# Design review of a minibinder against a plasmid stabilization protein

The target was a plasmid stabilization protein from the Patescibacteria group, possibly a single domain of it.

Target sequence: MSWRVFVASSATKFVQRLPRKDATRIKFVLEKELSRDPYAGDIKKLAGEDNVWRRRVGSYRIFFEVYPVFQEVRVFDIERRGSNTY

The site on the target ran from a hydrophobic patch (Tyr67, Val69, Phe70) across strands that mixed aromatic residues (Phe63, Phe76) with charged ones (Glu65, Glu72, Arg74, Asp77, Glu79). It also took in an acidic loop, Gly48 to Asn51, and the start of a helix around Ala8 and Ser9.

Starting binder, 91 residues: MSSLFKAAEELGKLFGISEENVEAMKEYISKNPNISDEELLEYLKQIFMKMWSEERFKKSKRTPSKKERRRFRRRLRLFMKKAKKLIKENR

Here is the predicted structure of the unmutated complex.
Amino acid sequence: MSWRVFVASSATKFVQRLPRKDATRIKFVLEKELSRDPYAGDIKKLAGEDNVWRRRVGSYRIFFEVYPVFQEVRVFDIERRGSNTY
Amino acid sequence: MSSLFKAAEELGKLFGISEENVEAMKEYISKNPNISDEELLEYLKQIFMKMWSEERFKKSKRTPSKKERRRFRRRLRLFMKKAKKLIKENR
Repeated sequence: MSWRVFVASSATKFVQRLPRKDATRIKFVLEKELSRDPYAGDIKKLAGEDNVWRRRVGSYRIFFEVYPVFQEVRVFDIERRGSNTY
Repeated sequence: MSSLFKAAEELGKLFGISEENVEAMKEYISKNPNISDEELLEYLKQIFMKMWSEERFKKSKRTPSKKERRRFRRRLRLFMKKAKKLIKENR
């Protein structure tokens, strides 16, 4: 059903510093899309990890852990592709 | 199910699991009296992984390094090996 999504404070702060359009899109993914289905979208499971995923959203990558037994998603990092920052 | 409670308590002592998480393990066992070993091991794996995630979240911002991931994976393997043994011994 619905997943509880926890976002690390550093990832929240990263989103707060983004351009408004990018921040709005990323917030929608964090608040609605991951809660509905963490396996949707352009995702890839990270090699060598049991439960760590990466989702591409435009020029950004969202890194998160999935805990099915608990119905939880834990977003631990968000970065821009190519290491550019605003 | 008191025998599986003993396994949960022993794992808590061996791996420094909080009393809150040990009680959560016991509650899960109580709510699922017919739980298979495989299902219980999956629960224990996820609660152990979640503990490490919570510690990293407390440190803020940091994706774990390759060295930190290897270290955690080694601890997880040891935890799962001990969990399998204790469940079998206390079933």

The binder met this surface mainly through its third helix, helped by the following loop and fourth helix. All structures and binding effects described here were inferred by computation, not observed in experiments.

## The third helix, from the hydrophobic patch to target Ser9

The predicted effect of Gln46Glu on binding was negative relative to the starting design. In the third helix, binder Gln46 lay against target Tyr67, Val69 and Phe70 and hydrogen-bonded to the Val69 backbone. Glutamate kept these contacts, so the penalty may have come from partly burying a charge against a hydrophobic surface.

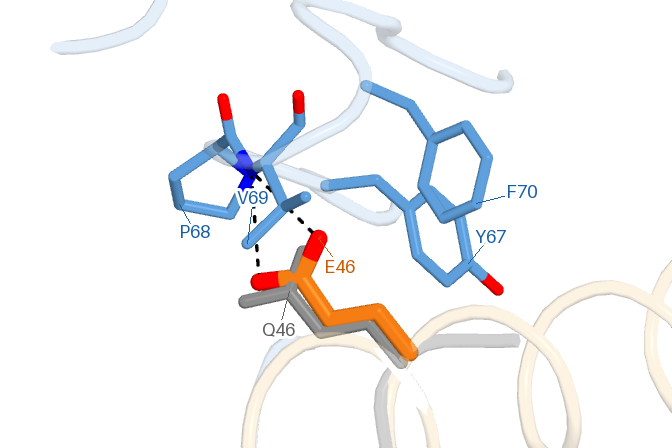
Gln46Glu beside target Tyr67, Val69 and Phe70, with the old side chain gray, the new one orange and target residues blue. Only one of the repeated predictions is pictured each time, with dashes for its possible hydrogen bonds; the text goes by what most predictions agree on, which may be fewer bonds.

For Phe57Glu, further along that helix, predicted binding improved. The phenylalanine had covered target Phe6, Val7, Ala8, Arg74, Val75 and Phe76. Glutamate retained only Ala8 but added a hydrogen bond to the backbone of target Ser9. Carboxylates suit the exposed backbone amides at the start of a helix, which may explain why less packing did better. Elsewhere, binder Arg73 gained a salt bridge to target Glu49, while binder Lys45 lost one to target Asp50. This mutant became the running best.

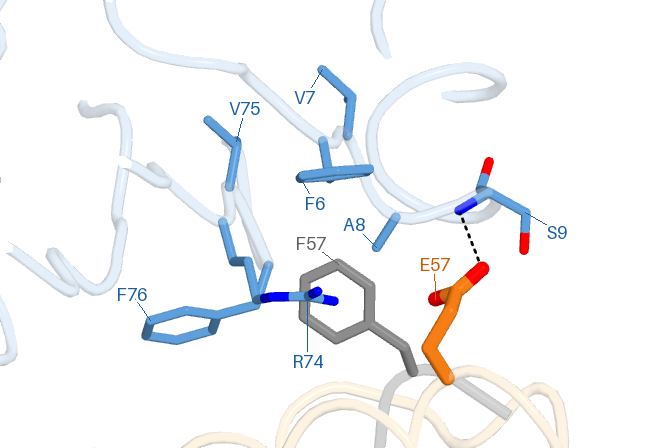
Phe57Glu among target Phe6 to Ser9 and Arg74 to Phe76.

In this binder, Tyr28Leu/Met49Leu/Lys50Trp/Ser53Lys sharply reduced predicted binding. Binder Tyr28, in the second helix, had touched target Val69. In the third, Met49 had met target Asn51, Lys50 had paired with target Glu72, and Ser53 had hydrogen-bonded to target Glu65. The mutant could not be placed reliably on the target, leaving its contacts and the responsible substitution unknown.

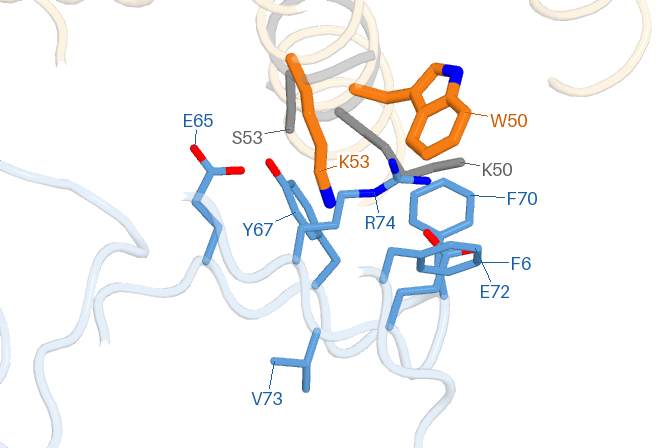
Lys50Trp and Ser53Lys laid onto the earlier pose, near target Glu65, Tyr67, Phe70, Glu72 and Arg74.

The effect of Glu57His on modelled binding was negative. Histidine still rested on target Ala8 but lacked the hydrogen bond to the Ser9 backbone, supporting the inference that this bond contributed to glutamate's advantage.

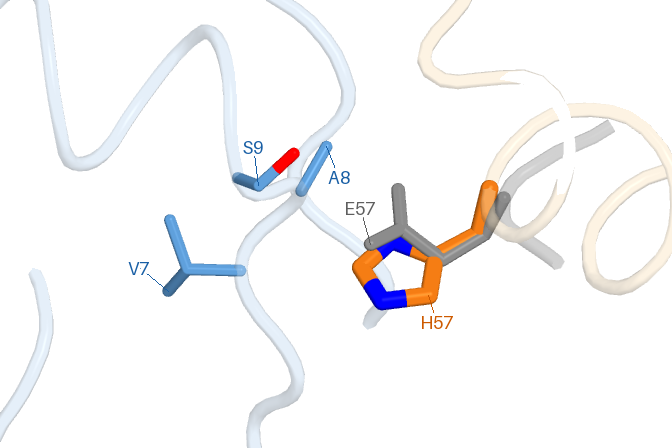
Glu57His beside target Val7, Ala8 and Ser9.

## The acidic loop and the charged strands

With Glu42Val/Ile47Leu/Met49Val/Leu76Arg, predicted binding worsened greatly. Binder position 42 still only grazed target Val69, and position 47 stayed on target Phe70. Position 49 moved from target Asn51 to Tyr67, and the new Arg76 in the fourth helix formed a salt bridge with target Asp50. However, binder Arg73 lost its bridge to target Glu49, and binder Thr63 left target Tyr86. No single substitution could be blamed.

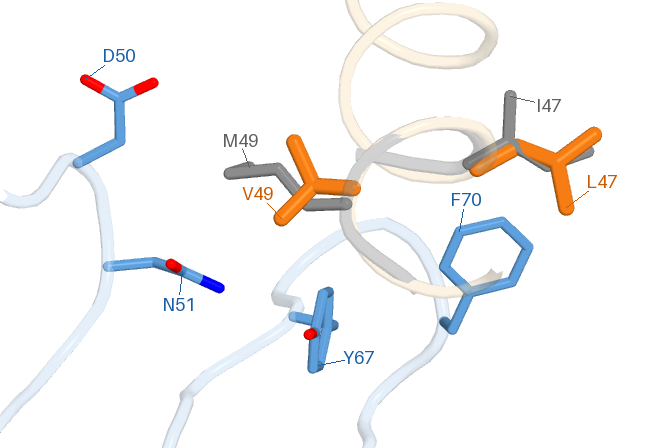
Met49Val and Ile47Leu with target Asp50, Asn51, Tyr67 and Phe70.

Glu42Met/Tyr43Phe/Met49Phe/Arg56Phe severely reduced computed binding. Among the residues replaced, Tyr43 had lain on target Val69 and Phe70, Met49 had touched target Asn51, and Arg56 had paired with target Glu65. The more hydrophobic third helix yielded no trustworthy bound arrangement, so contacts could not explain the loss.

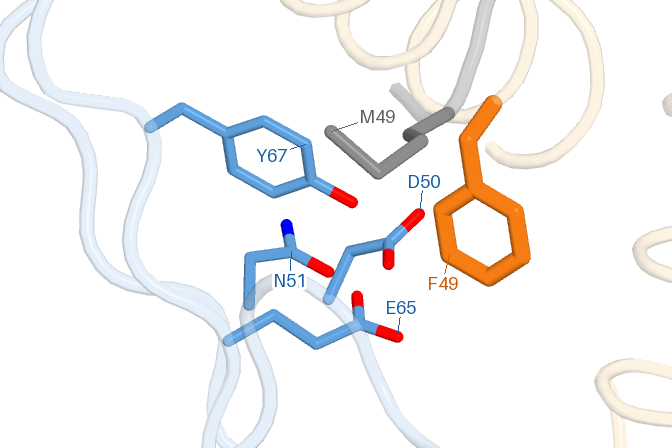
Met49Phe near target Asp50, Asn51, Glu65 and Tyr67.

The predicted effect of Glu54Gln was about neutral, and it was not carried forward. This third-helix position lost its salt bridge to target Arg74 but remained packed against it. Binder Glu57 took up a bridge to the same arginine, possibly compensating.

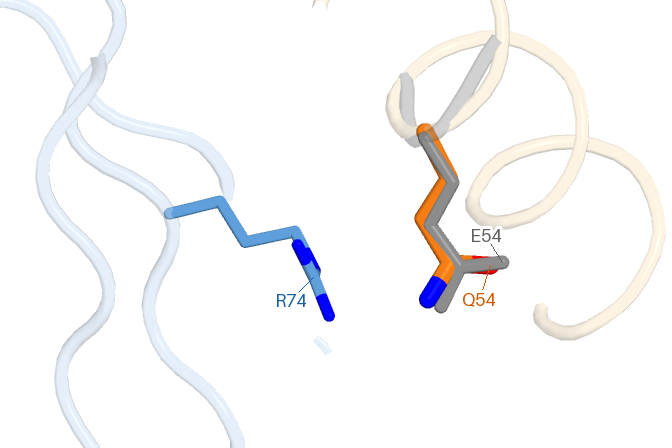
Glu54Gln beside target Arg74.

For Arg69Glu, in the fourth helix, expected binding became much worse. The arginine had formed a salt bridge with target Glu49 and had both packed against and hydrogen-bonded to target Tyr86. Glutamate lost all of this and put a negative charge near Glu49, so repulsion from the acidic loop probably added to the cost.

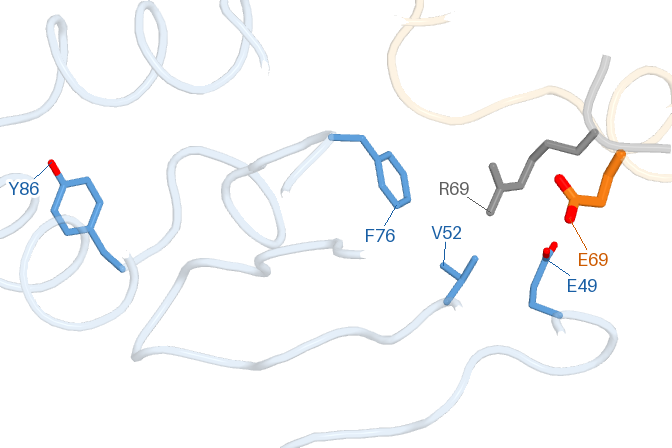
Arg69Glu with target Glu49, Val52, Phe76 and Tyr86.

In this binder, Arg56Met did not appreciably alter predicted binding and was not kept. The salt bridge to target Glu65 disappeared, and methionine found no stable partner. Binder Arg69 gained a bridge to Glu65 and contact with target Phe76, which may have covered the loss.

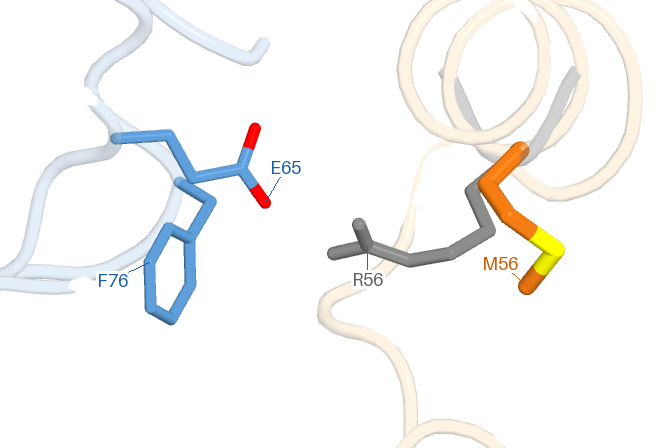
Arg56Met near target Glu65 and Phe76.

The computed effect of Glu54Trp on binding was strongly negative. Tryptophan gave up the salt bridge and scarcely reached target Arg74, and binder Lys50 also lost its packing there. Glutamine at this position had preserved the packing and been accompanied by a replacement bridge. Here only a hydrogen bond from binder Ser53 to Arg74 appeared, suggesting that the bulky ring fitted poorly.

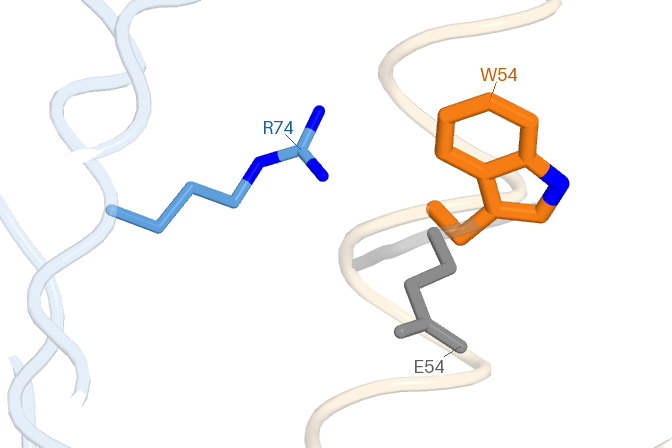
Glu54Trp beside target Arg74.

## Around target Phe70, Tyr67 and Asn51

With Ile47Phe, predicted binding held roughly level, and the running best stayed unchanged. Both side chains lay against target Phe70, so an aromatic partner brought no evident benefit. Binder Lys45 gained contact with target Asp50, while binder Tyr28 and Arg56 lost theirs with target Val69 and Glu65, respectively.

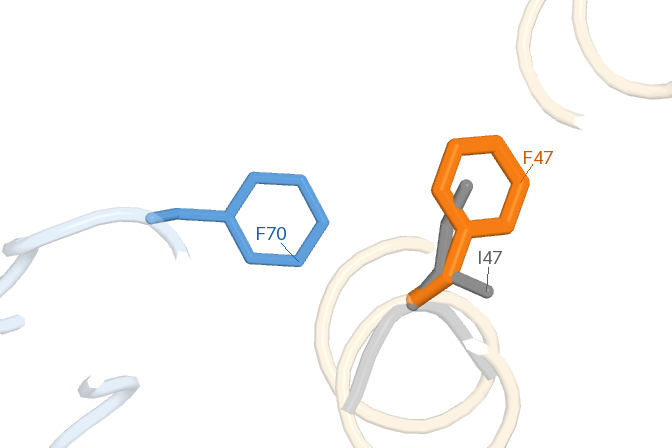
Ile47Phe against target Phe70.

Met49Gln boosted predicted binding and joined Phe57Glu in the running best. Methionine had simply rested on target Asn51, whereas glutamine hydrogen-bonded to target Asp50 and Asn51 and packed against Tyr67. An amide plausibly suited this polar loop better than a hydrophobic side chain did. Binder Lys45 also regained its bridge to target Asp50, and binder Arg69 switched from target Glu49 to Glu65.

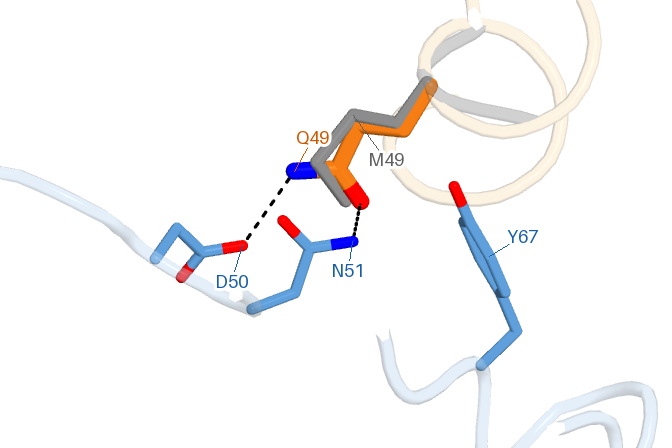
Met49Gln with target Asp50, Asn51 and Tyr67.

The modelled effect of Gln49Ser was about neutral, and glutamine was retained. Serine lost both hydrogen bonds and only brushed target Asn51 and Tyr67. Those bonds alone therefore seemed insufficient to explain the preceding gain, and having a polar residue in place of methionine may have mattered more.

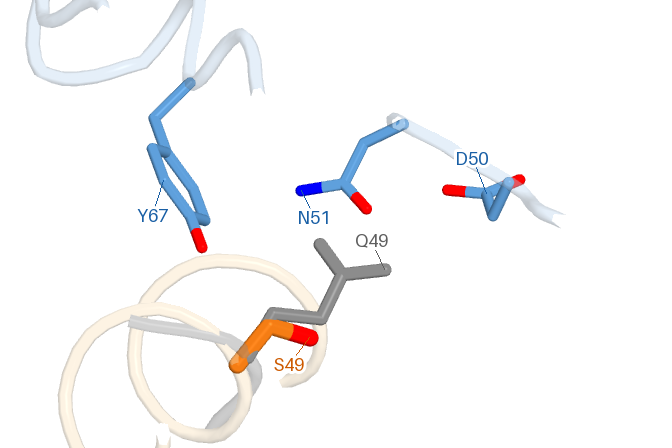
Gln49Ser with target Asp50, Asn51 and Tyr67.

For Ile47Lys, predicted binding held, and the substitution was not adopted on its own. Lysine lay against target Phe70 as isoleucine had, presumably through the hydrocarbon part of its side chain. Elsewhere, binder Arg69 regained its bridge to target Glu49, and binder Glu57 lost one of its hydrogen bonds to target Ser9.

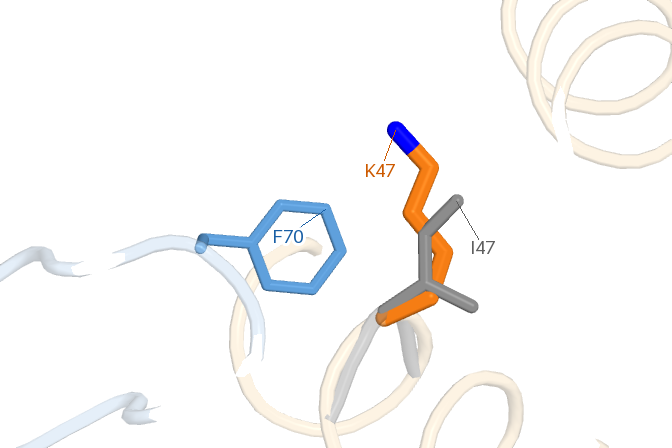
Ile47Lys against target Phe70.

## The third helix and the loop that follows it

In this binder, Ile47Phe/Gln49Met/Glu57Phe/Pro64Arg reduced predicted binding. Position 47 stayed on target Phe70, but the two reversions traded hydrogen bonds with target Asp50, Asn51 and Ser9 for packing. In the binder's loop, Pro64 had skimmed target Phe76, whereas Arg64 made a backbone hydrogen bond to target Glu49. The binder shifted, and its Thr63 lost target Phe76 and Asp77. Undoing two earlier gains was a likely cause, though not an isolated one.

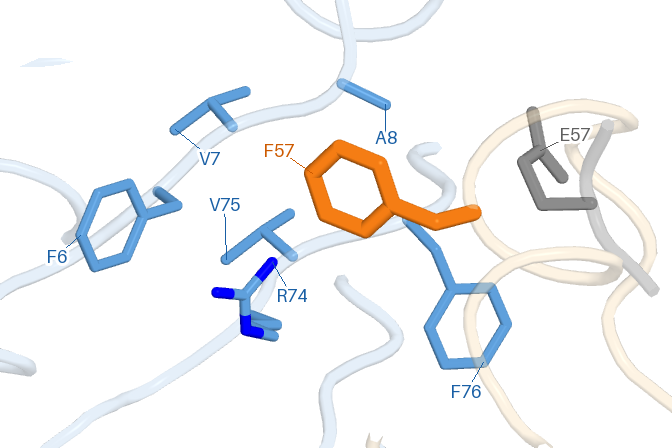
Glu57Phe, with the old binder laid onto the new pose, near target Phe6 to Ala8 and Arg74 to Phe76.

The predicted effect of Tyr28Asp/Ile47Val/Lys50Pro/Trp52Tyr was strongly negative. The first three positions had all touched the target's hydrophobic patch, while binder Trp52 had only grazed target Glu65. No dependable model of the complex emerged. Proline may have disrupted the third helix, and aspartate may have been ill suited near target Val69, but these possibilities could not be separated.

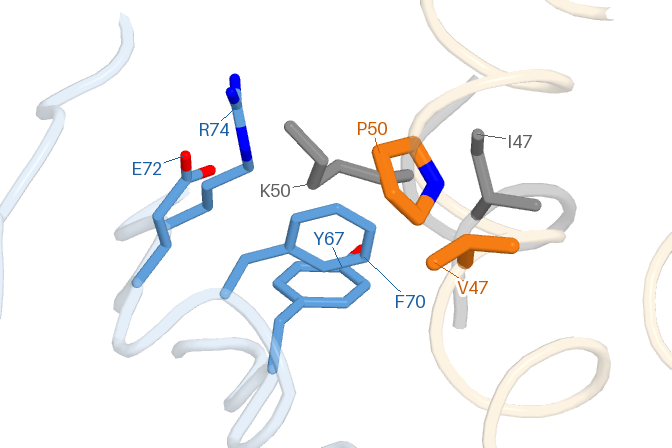
Lys50Pro and Ile47Val laid onto the earlier pose, near target Tyr67, Phe70, Glu72 and Arg74.

With Lys31Glu/Ile47Lys/Lys50Ile/Thr63Arg, predicted binding improved, and all four substitutions entered the running best. Binder position 31, in the second helix, had no lasting target contact before or after, and position 47 stayed on target Phe70. Ile50 kept the packing against target Tyr67 and Phe70, giving up a salt bridge to Glu72 but removing a positive charge from beside Arg74.

In the binder's loop, Thr63 had touched target Phe76 and hydrogen-bonded to Asp77. Arginine extended the packing to target Phe63 and formed salt bridges with both Asp77 and Glu79. Positions 50 and 63 thus offered the likeliest explanations, although neither was tested alone.

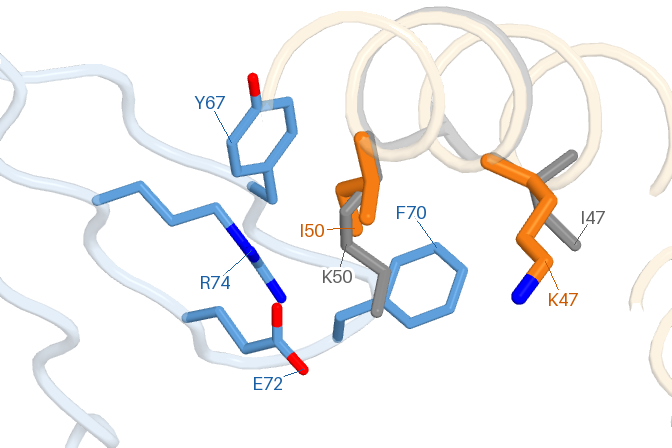
Lys50Ile and Ile47Lys with target Tyr67, Phe70, Glu72 and Arg74.

Arg56Lys reduced modelled binding. Despite keeping the charge, lysine lost the bridge to target Glu65 and made no steady contact. Binder Arg63 also lost its packing against target Phe63 and Phe76 and its bridge to Glu79. Since methionine had been tolerated at position 56 in an earlier background, the cost may have lain in these secondary losses, or in the absence of a replacement bridge to Glu65.

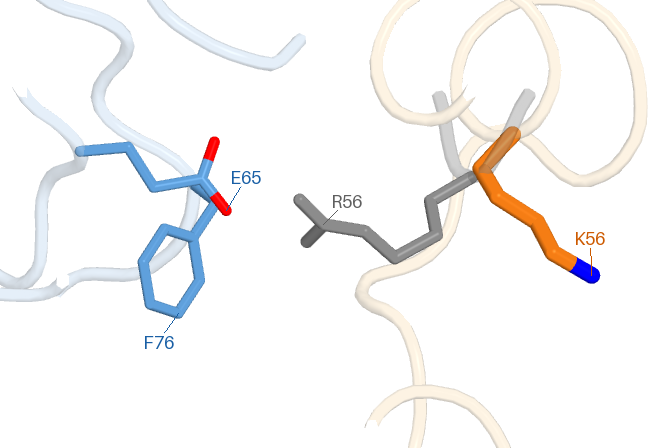
Arg56Lys near target Glu65 and Phe76.

The effect of Gln46Glu/Arg56Tyr/Lys61Arg/Arg63Leu on predicted binding was strongly negative. Binder Glu46 added a hydrogen bond to the backbone of target Phe70 but again placed a charge on the hydrophobic patch. Binder Tyr56 lost the bridge to target Glu65, and loop position 61, previously just touching target Ser10, now brought its positive charge near target Lys13. Binder Leu63 stayed against target Phe76 and Asp77 but could form neither of arginine's salt bridges. Any of these could have contributed.

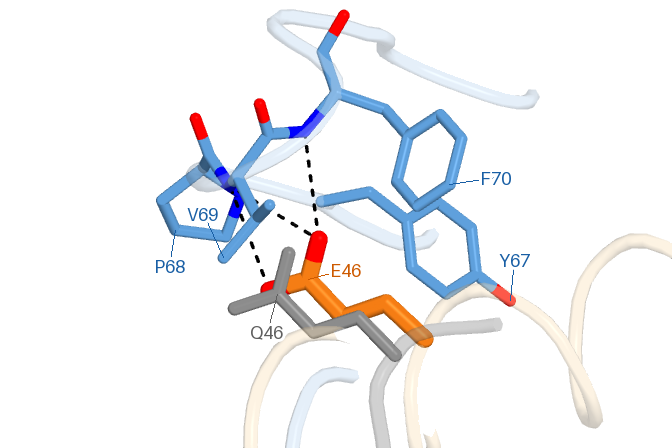
Gln46Glu with target Tyr67, Pro68, Val69 and Phe70.

## The whole interface

The best design overall was Lys31Glu/Ile47Lys/Met49Gln/Lys50Ile/Phe57Glu/Thr63Arg. Its predicted binding was far better than that of the starting design, and its interface was modelled with confidence.

Final sequence: MSSLFKAAEELGKLFGISEENVEAMKEYISENPNISDEELLEYLKQKFQIMWSEEREKKSKRRPSKKERRRFRRRLRLFMKKAKKLIKENR

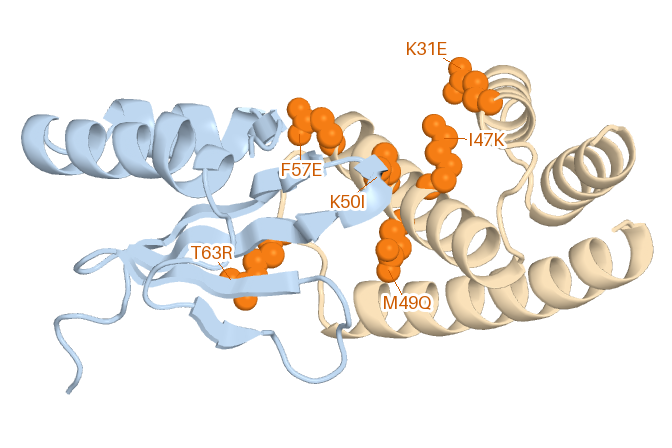
The final complex, with the target pale blue, the binder pale orange and side chains that differ from the start as orange spheres.

The predictions favored an intact third helix that covered target Tyr67, Val69 and Phe70 with uncharged residues, namely binder Tyr43, Gln46 and Ile50. Position 47 was permissive, accepting isoleucine, phenylalanine or lysine. The two gains isolated by single substitutions were both polar: glutamate at 57, facing target Ser9, and glutamine at 49, beside the acidic loop, where serine did about as well. Position 54 accepted glutamate or glutamine against target Arg74.

Around that core, the predictions favored positive side chains facing the target's acids: binder Arg56 at Glu65, binder Arg69 and Arg73 at Glu49, and binder Arg63 at Asp77 and Glu79. Support for Arg63 and Ile50 came from combined substitutions, and Arg73 was never varied. The models disfavored glutamate at 46 or 69, aromatic rings at 54 or 57, and lysine at 56. With less certainty, they also argued against proline within the third helix and against making its face broadly hydrophobic.